Scientist: The target is a GAF domain-containing protein from Pseudomonadota: MSRRALELFSEAADHVRSDFGPEKACRLVESALSDLIGFRLLTILRVEGTLVRRMHSSDPAGYSVGGTKDITADAWLRAMLDAGRPVVSETSEQVRERFPDHDAIFSLGCGAVLNVPVVSAGKTLGSLNLLHEAGQYSWEHALVARPFAMLLALAWTAR

The starting minibinder is: SISEEDVEEIVRESLERAKNAGPEDKIKISDEFMDKLGKDYPEAPFFVQLALSFDFDPEDADIFVDLIRAYVREGQ

Predicted complex (target, then binder):
């Protein structure tokens, strides 16, 4: 844990300092979280006015880059973004209750979701989202993912 | 503005408060320090959250201050 954390720490410091672009940050986050916690799907959304736009997808064929959702049309998405705090959906029942697209989630073999808002200075800039089989996520995983959401915030507000 | 010595103290205090906290509470502790530091040191919340997420010892706070110094200097 501490050696891997130190490696990520050093990589993050180097990238934020000199060459950090939004797309490179997304690729770093995907690679790190694949190693640290695992997922069947990772997506990264950015708030653009009343829409979120998918900036990154670990499965672009199934969940294409550039797709949008209307924030004002999805009460759960709006509430999650407004709160600015991680949400852990541990079971298929929670996923069904919370996500209008739960059938698409289930078709991936998934039944658990982490939503980790990308926050800077009290403002939600986007969301880091991980999907996995039911029972695979807990608050420990949200805790591990949180610094990577903050890395995205740095990349999107830096320079 | 907040000095580098003040940042080290804030990080150390965050790690001390988190020592026996569960993961959800560690996120809340991190949010509190994001409100304090995020405007003057936009990189500090990342390093504080990283330290909390991986249970770094409060005595190792100087490592995080060194990284924050690198970003403060770059921002000048």
């Amino acid at each position: 844990m501490s050696r891997r954390a130190l490696e990520l720490f050093s990589e993050a410091a180097d990238h934020v300092r000199s060459d950090f672009g939004p797309e490179k940050a997304c690729r770093l986050v995907e690679s790190a979280l694949s190693d640290l916690i695992g997922f069947r799907l990772l997506t990264i959304l950015r708030v653009e006015g009343t829409l979120v736009r998918r900036m990154h997808s670990s499965d672009p064929a199934g969940y294409s880059v550039g797709g949008t959702k209307d924030i004002t049309a999805d009460a759960w998405l709006r509430a999650m973004l407004d709160a600015g705090r991680p949400v852990v959906s541990e079971t298929s029942e929670q996923v069904r209750e919370r996500f209008p697209d739960h059938d698409a989630i289930f078709s991936l073999g998934c039944g658990a979701v982490l939503n980790v808002p990308v926050v800077s200075a009290g403002k939600t800039l986007g969301s880091l989202n991980l999907l996995h089989e039911a029972g695979q996520y807990s608050w420990e995983h949200a805790l591990v993912a949180r610094p990577f959401a903050m890395l995205l915030a740095l990349a999107w507000t830096a320079r | 503005s907040i000095s580098e010595e003040d940042v080290e103290e804030i990080v150390r205090e965050s790690l001390e408060r988190a020592k026996n906290a569960g993961p959800e509470d560690k996120i809340k502790i991190s949010d509190e320090f994001m409100d304090k530091l995020g405007k003057d040191y936009p990189e500090a919340p990342f390093f504080v959250q990283l330290a909390l997420s991986f249970d770094f010892d409060p005595e190792d706070a100087d490592i995080f201050v060194d990284l924050i110094r690198a970003y403060v200097r770059e921002g000048q």

Colleague: Every structure and outcome here comes from computation, with no affinity measured.

Scientist: What does D31M+P45A+Q49N do in the first round?

Colleague: Predicted binding is reduced, so the starting design remains the current lead. In binder helix 2, D31 gives up a salt bridge with target R146, and methionine rests against target R85 instead. In helix 3, A45 loses proline's contact with target M150, while N49 still hydrogen-bonds to R146 but no longer reaches target P147. Any of these losses could matter.

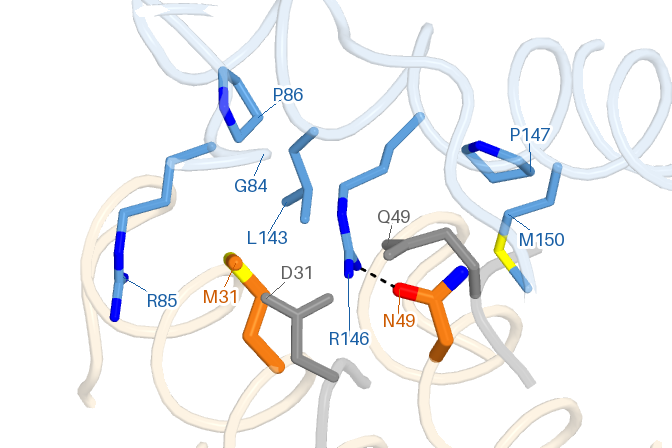
Q49N and D31M near target R85, R146 and M150, with old side chains gray, new ones orange and target residues blue. Each close-up shows one of several predicted models, with close polar atoms joined by dashes; the text counts only contacts that most of the models share.

Scientist: And P45D+L50N+L67V?

Colleague: The design is far less likely to bind, by the model, which finds no reliable placement for it. In helix 3, P45 had touched target M150 and L50 target F9; L67, in helix 4, had no stable partner. Polar groups facing those greasy residues are a plausible cause, though the mutations can't be separated.

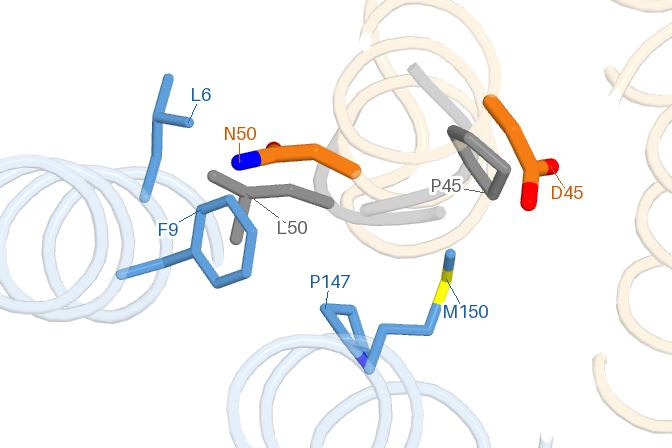
L50N and P45D with target L6, F9, P147 and M150.

Scientist: What about K28E+M34T+L67E?

Colleague: This improves predicted binding and becomes the current lead. In helix 2, previously unpaired position 28 forms a salt bridge with target R85, while T34 loses methionine's faint contacts with target V119, R146 and M150. Position 67 still has no steady partner. An acid in place of a base suits the arginine, but the credit belongs to the trio.

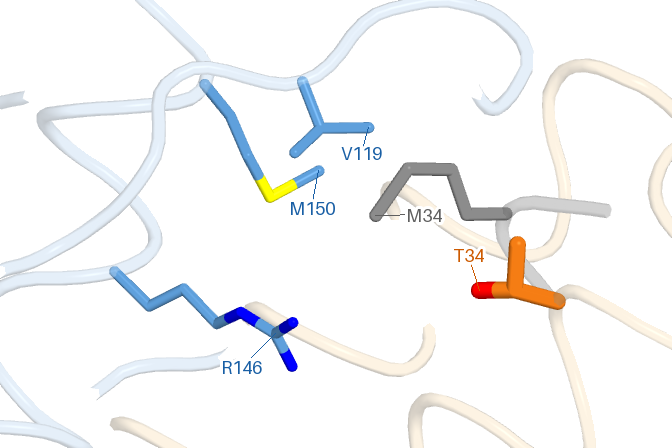
M34T beside target V119, R146 and M150.

Scientist: Starting from that lead, how does E24D+S30A+E74M fare?

Colleague: The model rates it less likely to bind. In helix 2, the shorter D24 loses a hydrogen bond to target W139 and only grazes it, and A30 loses serine's slight contact with target R146. In the terminal loop, M74 stays against target R17 but cannot keep glutamate's salt bridge. The binder also shifts, making blame hard to assign.

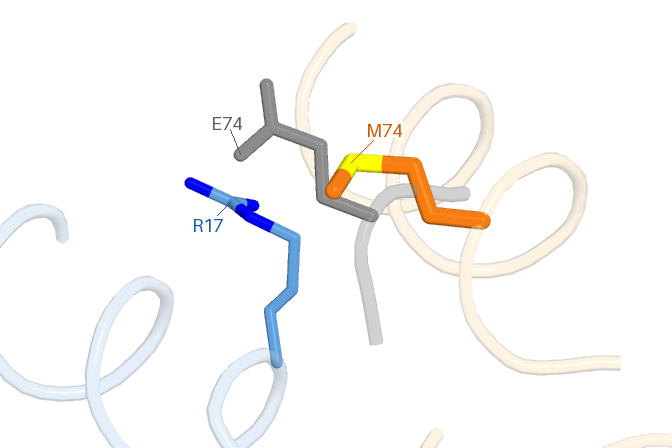
E74M near target R17, with the old binder overlaid on the new pose.

Scientist: What happens with S53A alone?

Colleague: Predicted binding drops sharply. S53, in helix 3, hydrogen-bonds to the backbone of target L143 and touches target P147. Alanine fits against L143 and target V144 but has no hydroxyl, and binder Q49 also loses its hydrogen bond to target R146. The serine probably helps fix the helix in position.

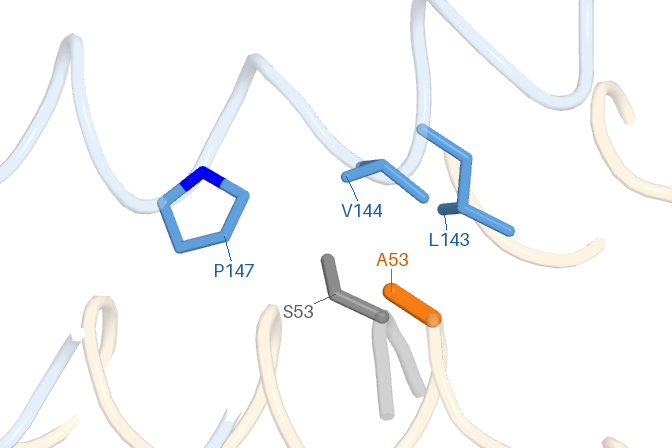
S53A among target L143, V144 and P147.

Scientist: And E74A?

Colleague: Predicted binding is essentially unchanged, and the current lead stays. Alanine gives up the loop's salt bridge and backbone hydrogen bond with target R17, merely brushing target L154. It also removes a negative charge near target D14, so the effects may cancel. That salt bridge alone seems unlikely to explain the fourth round.

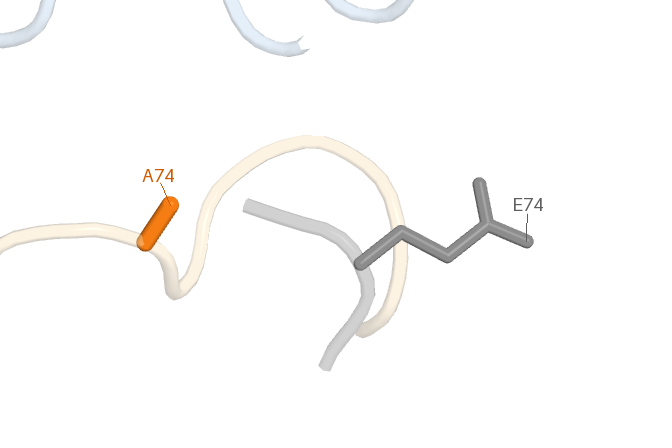
E74A, with the old binder overlaid on the new pose and no target residue near enough to draw.

Scientist: What about its neighbour, G75D?

Colleague: The model sees no real difference, so it isn't kept. This loop glycine only skims target R17, and aspartate finds no lasting partner. An acid near an arginine need not form a salt bridge, especially on a presumably mobile tail.

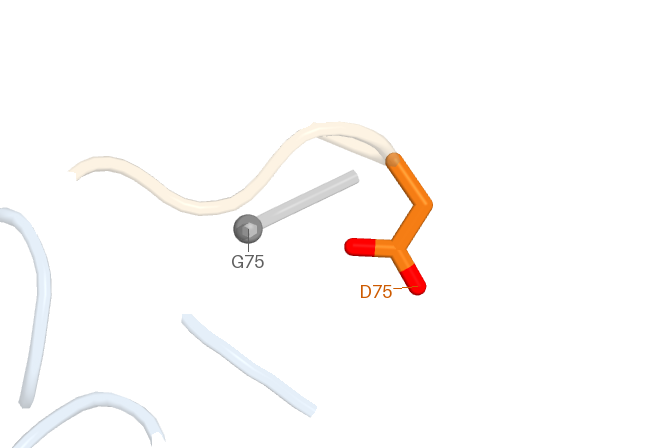
G75D, with the old binder overlaid on the new pose and no target residue within drawing range.

Scientist: How does K26R do?

Colleague: It reduces predicted binding. Both lysine and arginine lie against target L143 from helix 2, but the pose moves: binder E24 loses its hydrogen bond to target W139, and binder F54 trades target L6 and F9 for V144. Arginine's broader tip may fit less well despite carrying the same charge.

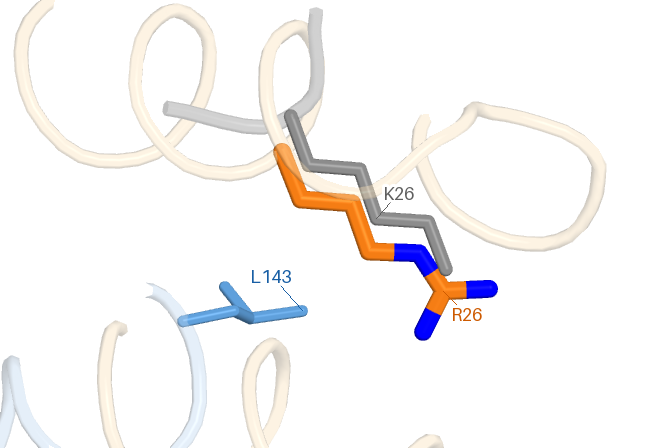
K26R against target L143.

Scientist: And F54K?

Colleague: Binding becomes much less likely, with the model unable to settle on a pose. From helix 3, F54 had nestled among target A5, L6, F9 and P147, its backbone hydrogen-bonding to target S2. Lysine replaces a flat hydrophobic ring with a flexible, charged chain, which is probably costly to bury there.

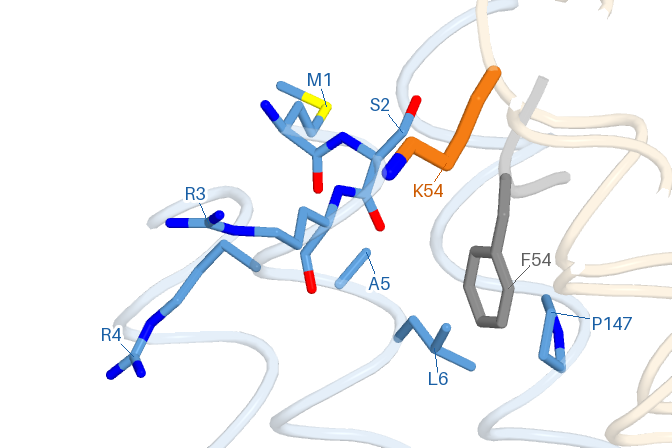
F54K overlaid on the earlier pose, near target S2, A5, L6 and P147.

Scientist: What comes of E43Q?

Colleague: The design is more likely to bind, by the model, and takes over as the current lead. E43, in helix 3, had no steady contact in the previous lead. Glutamine hydrogen-bonds to target R17 and leans on target L154. As the pose shifts, binder P45 gains target M150 and binder F46 gains target P147. A neutral amide may sit beside this hydrophobic patch more easily than an acid.

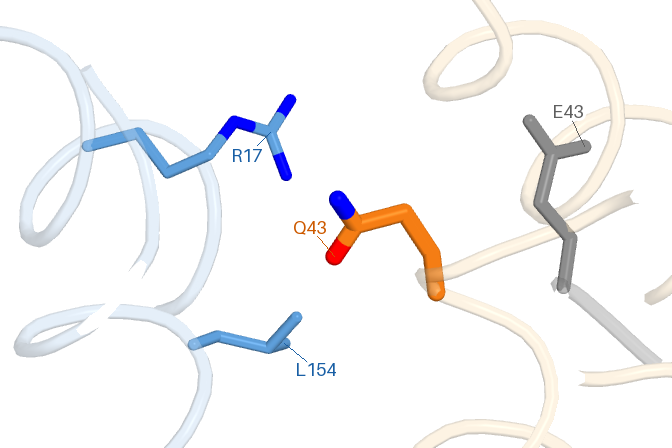
E43Q with target R17 and L154, the old binder overlaid on the new pose.

Scientist: With Q43 in place, what does L50M do?

Colleague: It leaves predicted binding about the same, and leucine stays. Methionine keeps this helix 3 position's contacts with target F9 and P147 and loses target L6. The site seems to accept either hydrophobic side chain.

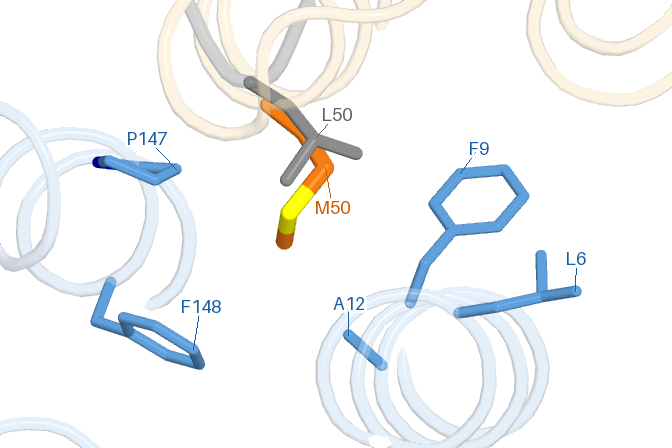
L50M among target L6, F9 and P147.

Scientist: And the combination E24K+Q49N+L50M?

Colleague: Here predicted binding is greatly reduced. K24 still touches target W139, and M50 behaves as in the previous round. N49 keeps target P147 and M150 but loses both its hydrogen bond and its packing with target R146. That makes it a suspect, though this round doesn't isolate it.

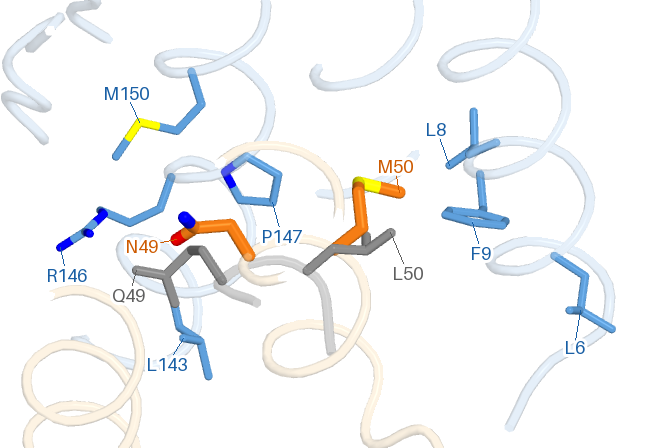
Q49N and L50M with target F9, R146, P147 and M150.

Scientist: What about Y71F?

Colleague: By the model, it is less likely to bind. Y71, in helix 4, rests against target R17, and phenylalanine adds target S10 and A13. But the binder moves, and helix 3 loses contacts with target P147, M150 and L154. The hydroxyl may favor the earlier pose, although it shows no hydrogen bond in the current lead.

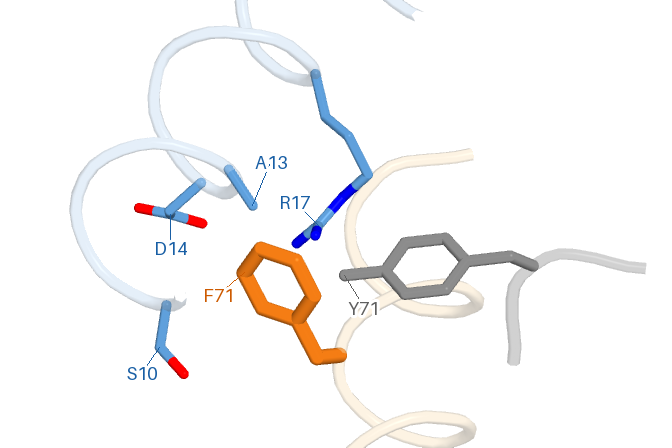
Y71F near target S10, A13 and R17, with the old binder overlaid on the new pose.

Scientist: How does E9A+S30N+Q49N turn out?

Colleague: There is a large fall in predicted binding. Binder position 9, in helix 1, has no steady target contact either way. Position 30 exchanges a light touch on target R146 for one on target L143. N49 again lets go of R146, as does binder I27, so weaker engagement of that arginine is a plausible explanation.

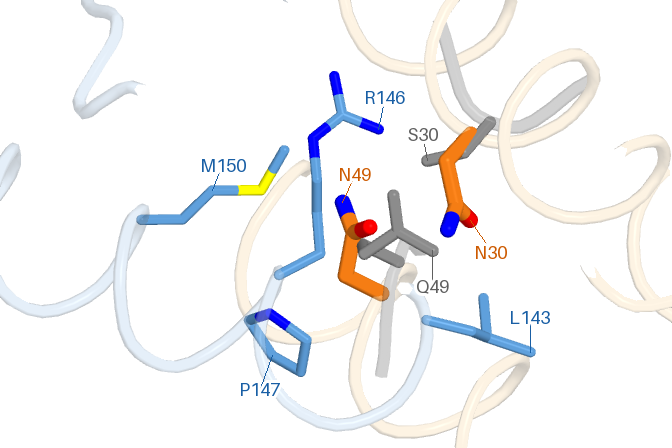
Q49N and S30N beside target L143, R146, P147 and M150.

Scientist: And E24K+F47A+Y71F?

Colleague: Predicted binding is far lower, and no dependable pose emerges. E24 had touched target W139, Y71 target R17, and F47, in helix 3, target L6 and S10. Alanine removes a large hydrophobic surface, but Y71F is already unfavorable alone, so F47A can't take all the blame.

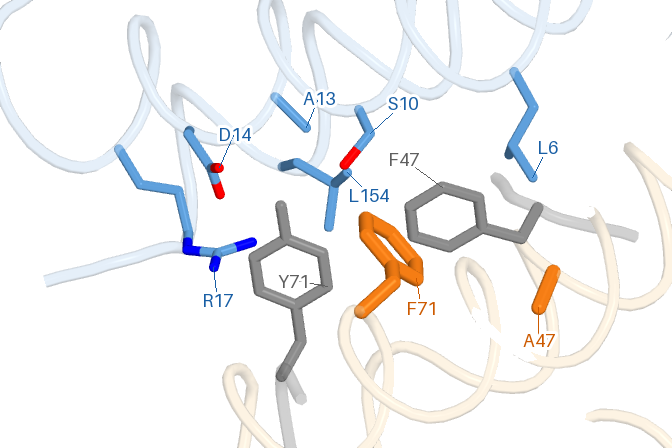
Y71F and F47A overlaid on the earlier pose, near target L6, S10, A13 and R17.

Scientist: What does F64V do?

Colleague: Predicted binding improves, making this the current lead. In helix 4, phenylalanine had contacted target L6, whereas valine meets target F9. Binder D57 gains a hydrogen bond to the backbone of target M1, and binder F54 and Y71 pick up target A5 and V16. The smaller side chain may let the binder settle better along that target helix.

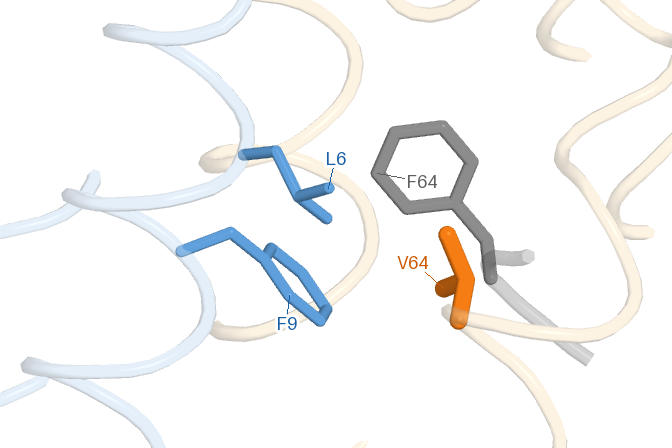
F64V with target L6 and F9.

Scientist: On that lead, what about Q49N by itself?

Colleague: It makes binding less likely, by the model. Asparagine, one carbon shorter, keeps target P147 and M150 but loses target R146, and a new hydrogen bond from binder S30 to R146 doesn't make up for it. Since N49 kept its hydrogen bond in the first round while losing packing, glutamine's advantage is probably the reach to do both.

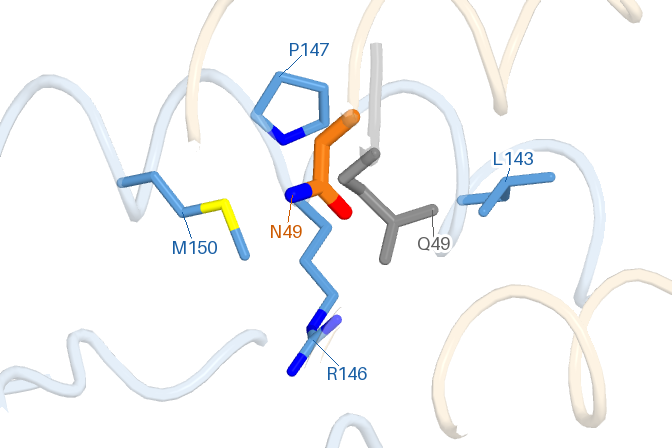
Q49N facing target R146, P147 and M150.

Scientist: And E24K by itself?

Colleague: Predicted binding holds about level, so the current lead stands. Both side chains lie against target W139, suggesting that their carbon stems matter more than their charge. E24K alone therefore seems an unlikely cause of the earlier drops that involved it.

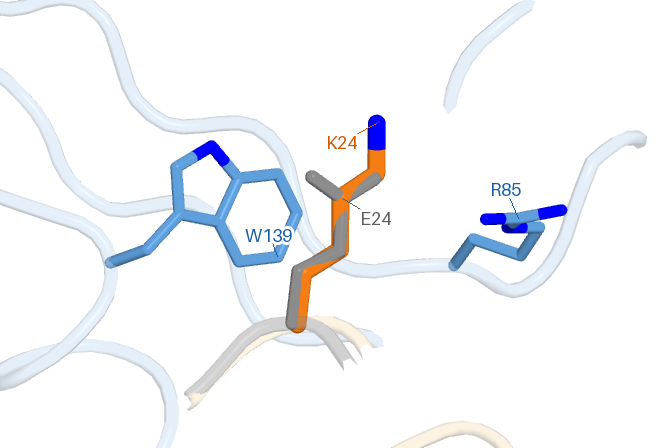
E24K near target R85 and W139.

Scientist: Which design is best overall?

Colleague: The one carrying K28E+M34T+E43Q+F64V+L67E, which is far more likely to bind than the start, by the model, and has a confidently predicted interface: SISEEDVEEIVRESLERAKNAGPEDKIEISDEFTDKLGKDYPQAPFFVQLALSFDFDPEDADIVVDEIRAYVREGQ

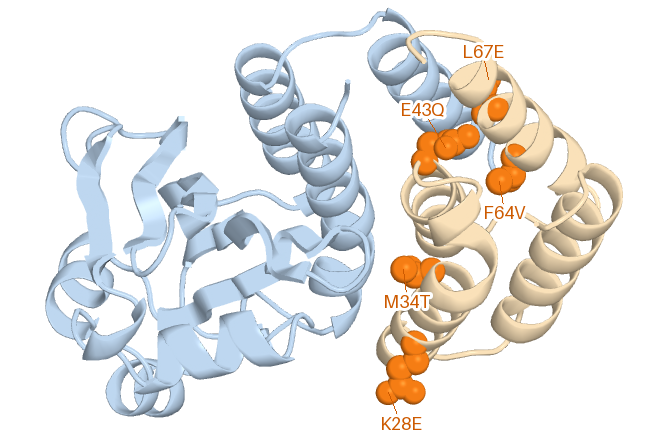
The final complex, with the target pale blue, the binder pale orange and side chains that differ from the start as orange spheres.

Scientist: So what does this target want from a binder?

Colleague: The predictions favor hydrophobic cover over two target helices, with a few well-placed polar groups. Binder F46, F47, L50 and F54 cover a surface including target A5, F9, V16, P147 and M150, with methionine tolerated at 50. Binder P23, K26 and I27 cover the patch around target W139 and L143. In helix 4, valine is preferred to phenylalanine at 64, and tyrosine to phenylalanine at 71.

Among polar positions, the model favors serine at 53 for the backbone of target L143, glutamine at 49 for target R146, and neutral glutamine at 43 beside target L154. Binder E28, D31 and E67 pair with target R85, R146 and R17 in the final design, though none is tested alone.

Binder positions 24, 74 and 75 tolerate some change. The predictions argue against lysine at 54, removing the hydroxyl at 53, shortening 49, arginine at 26 and, less certainly, polar residues at 45 and 50 or alanine at 47.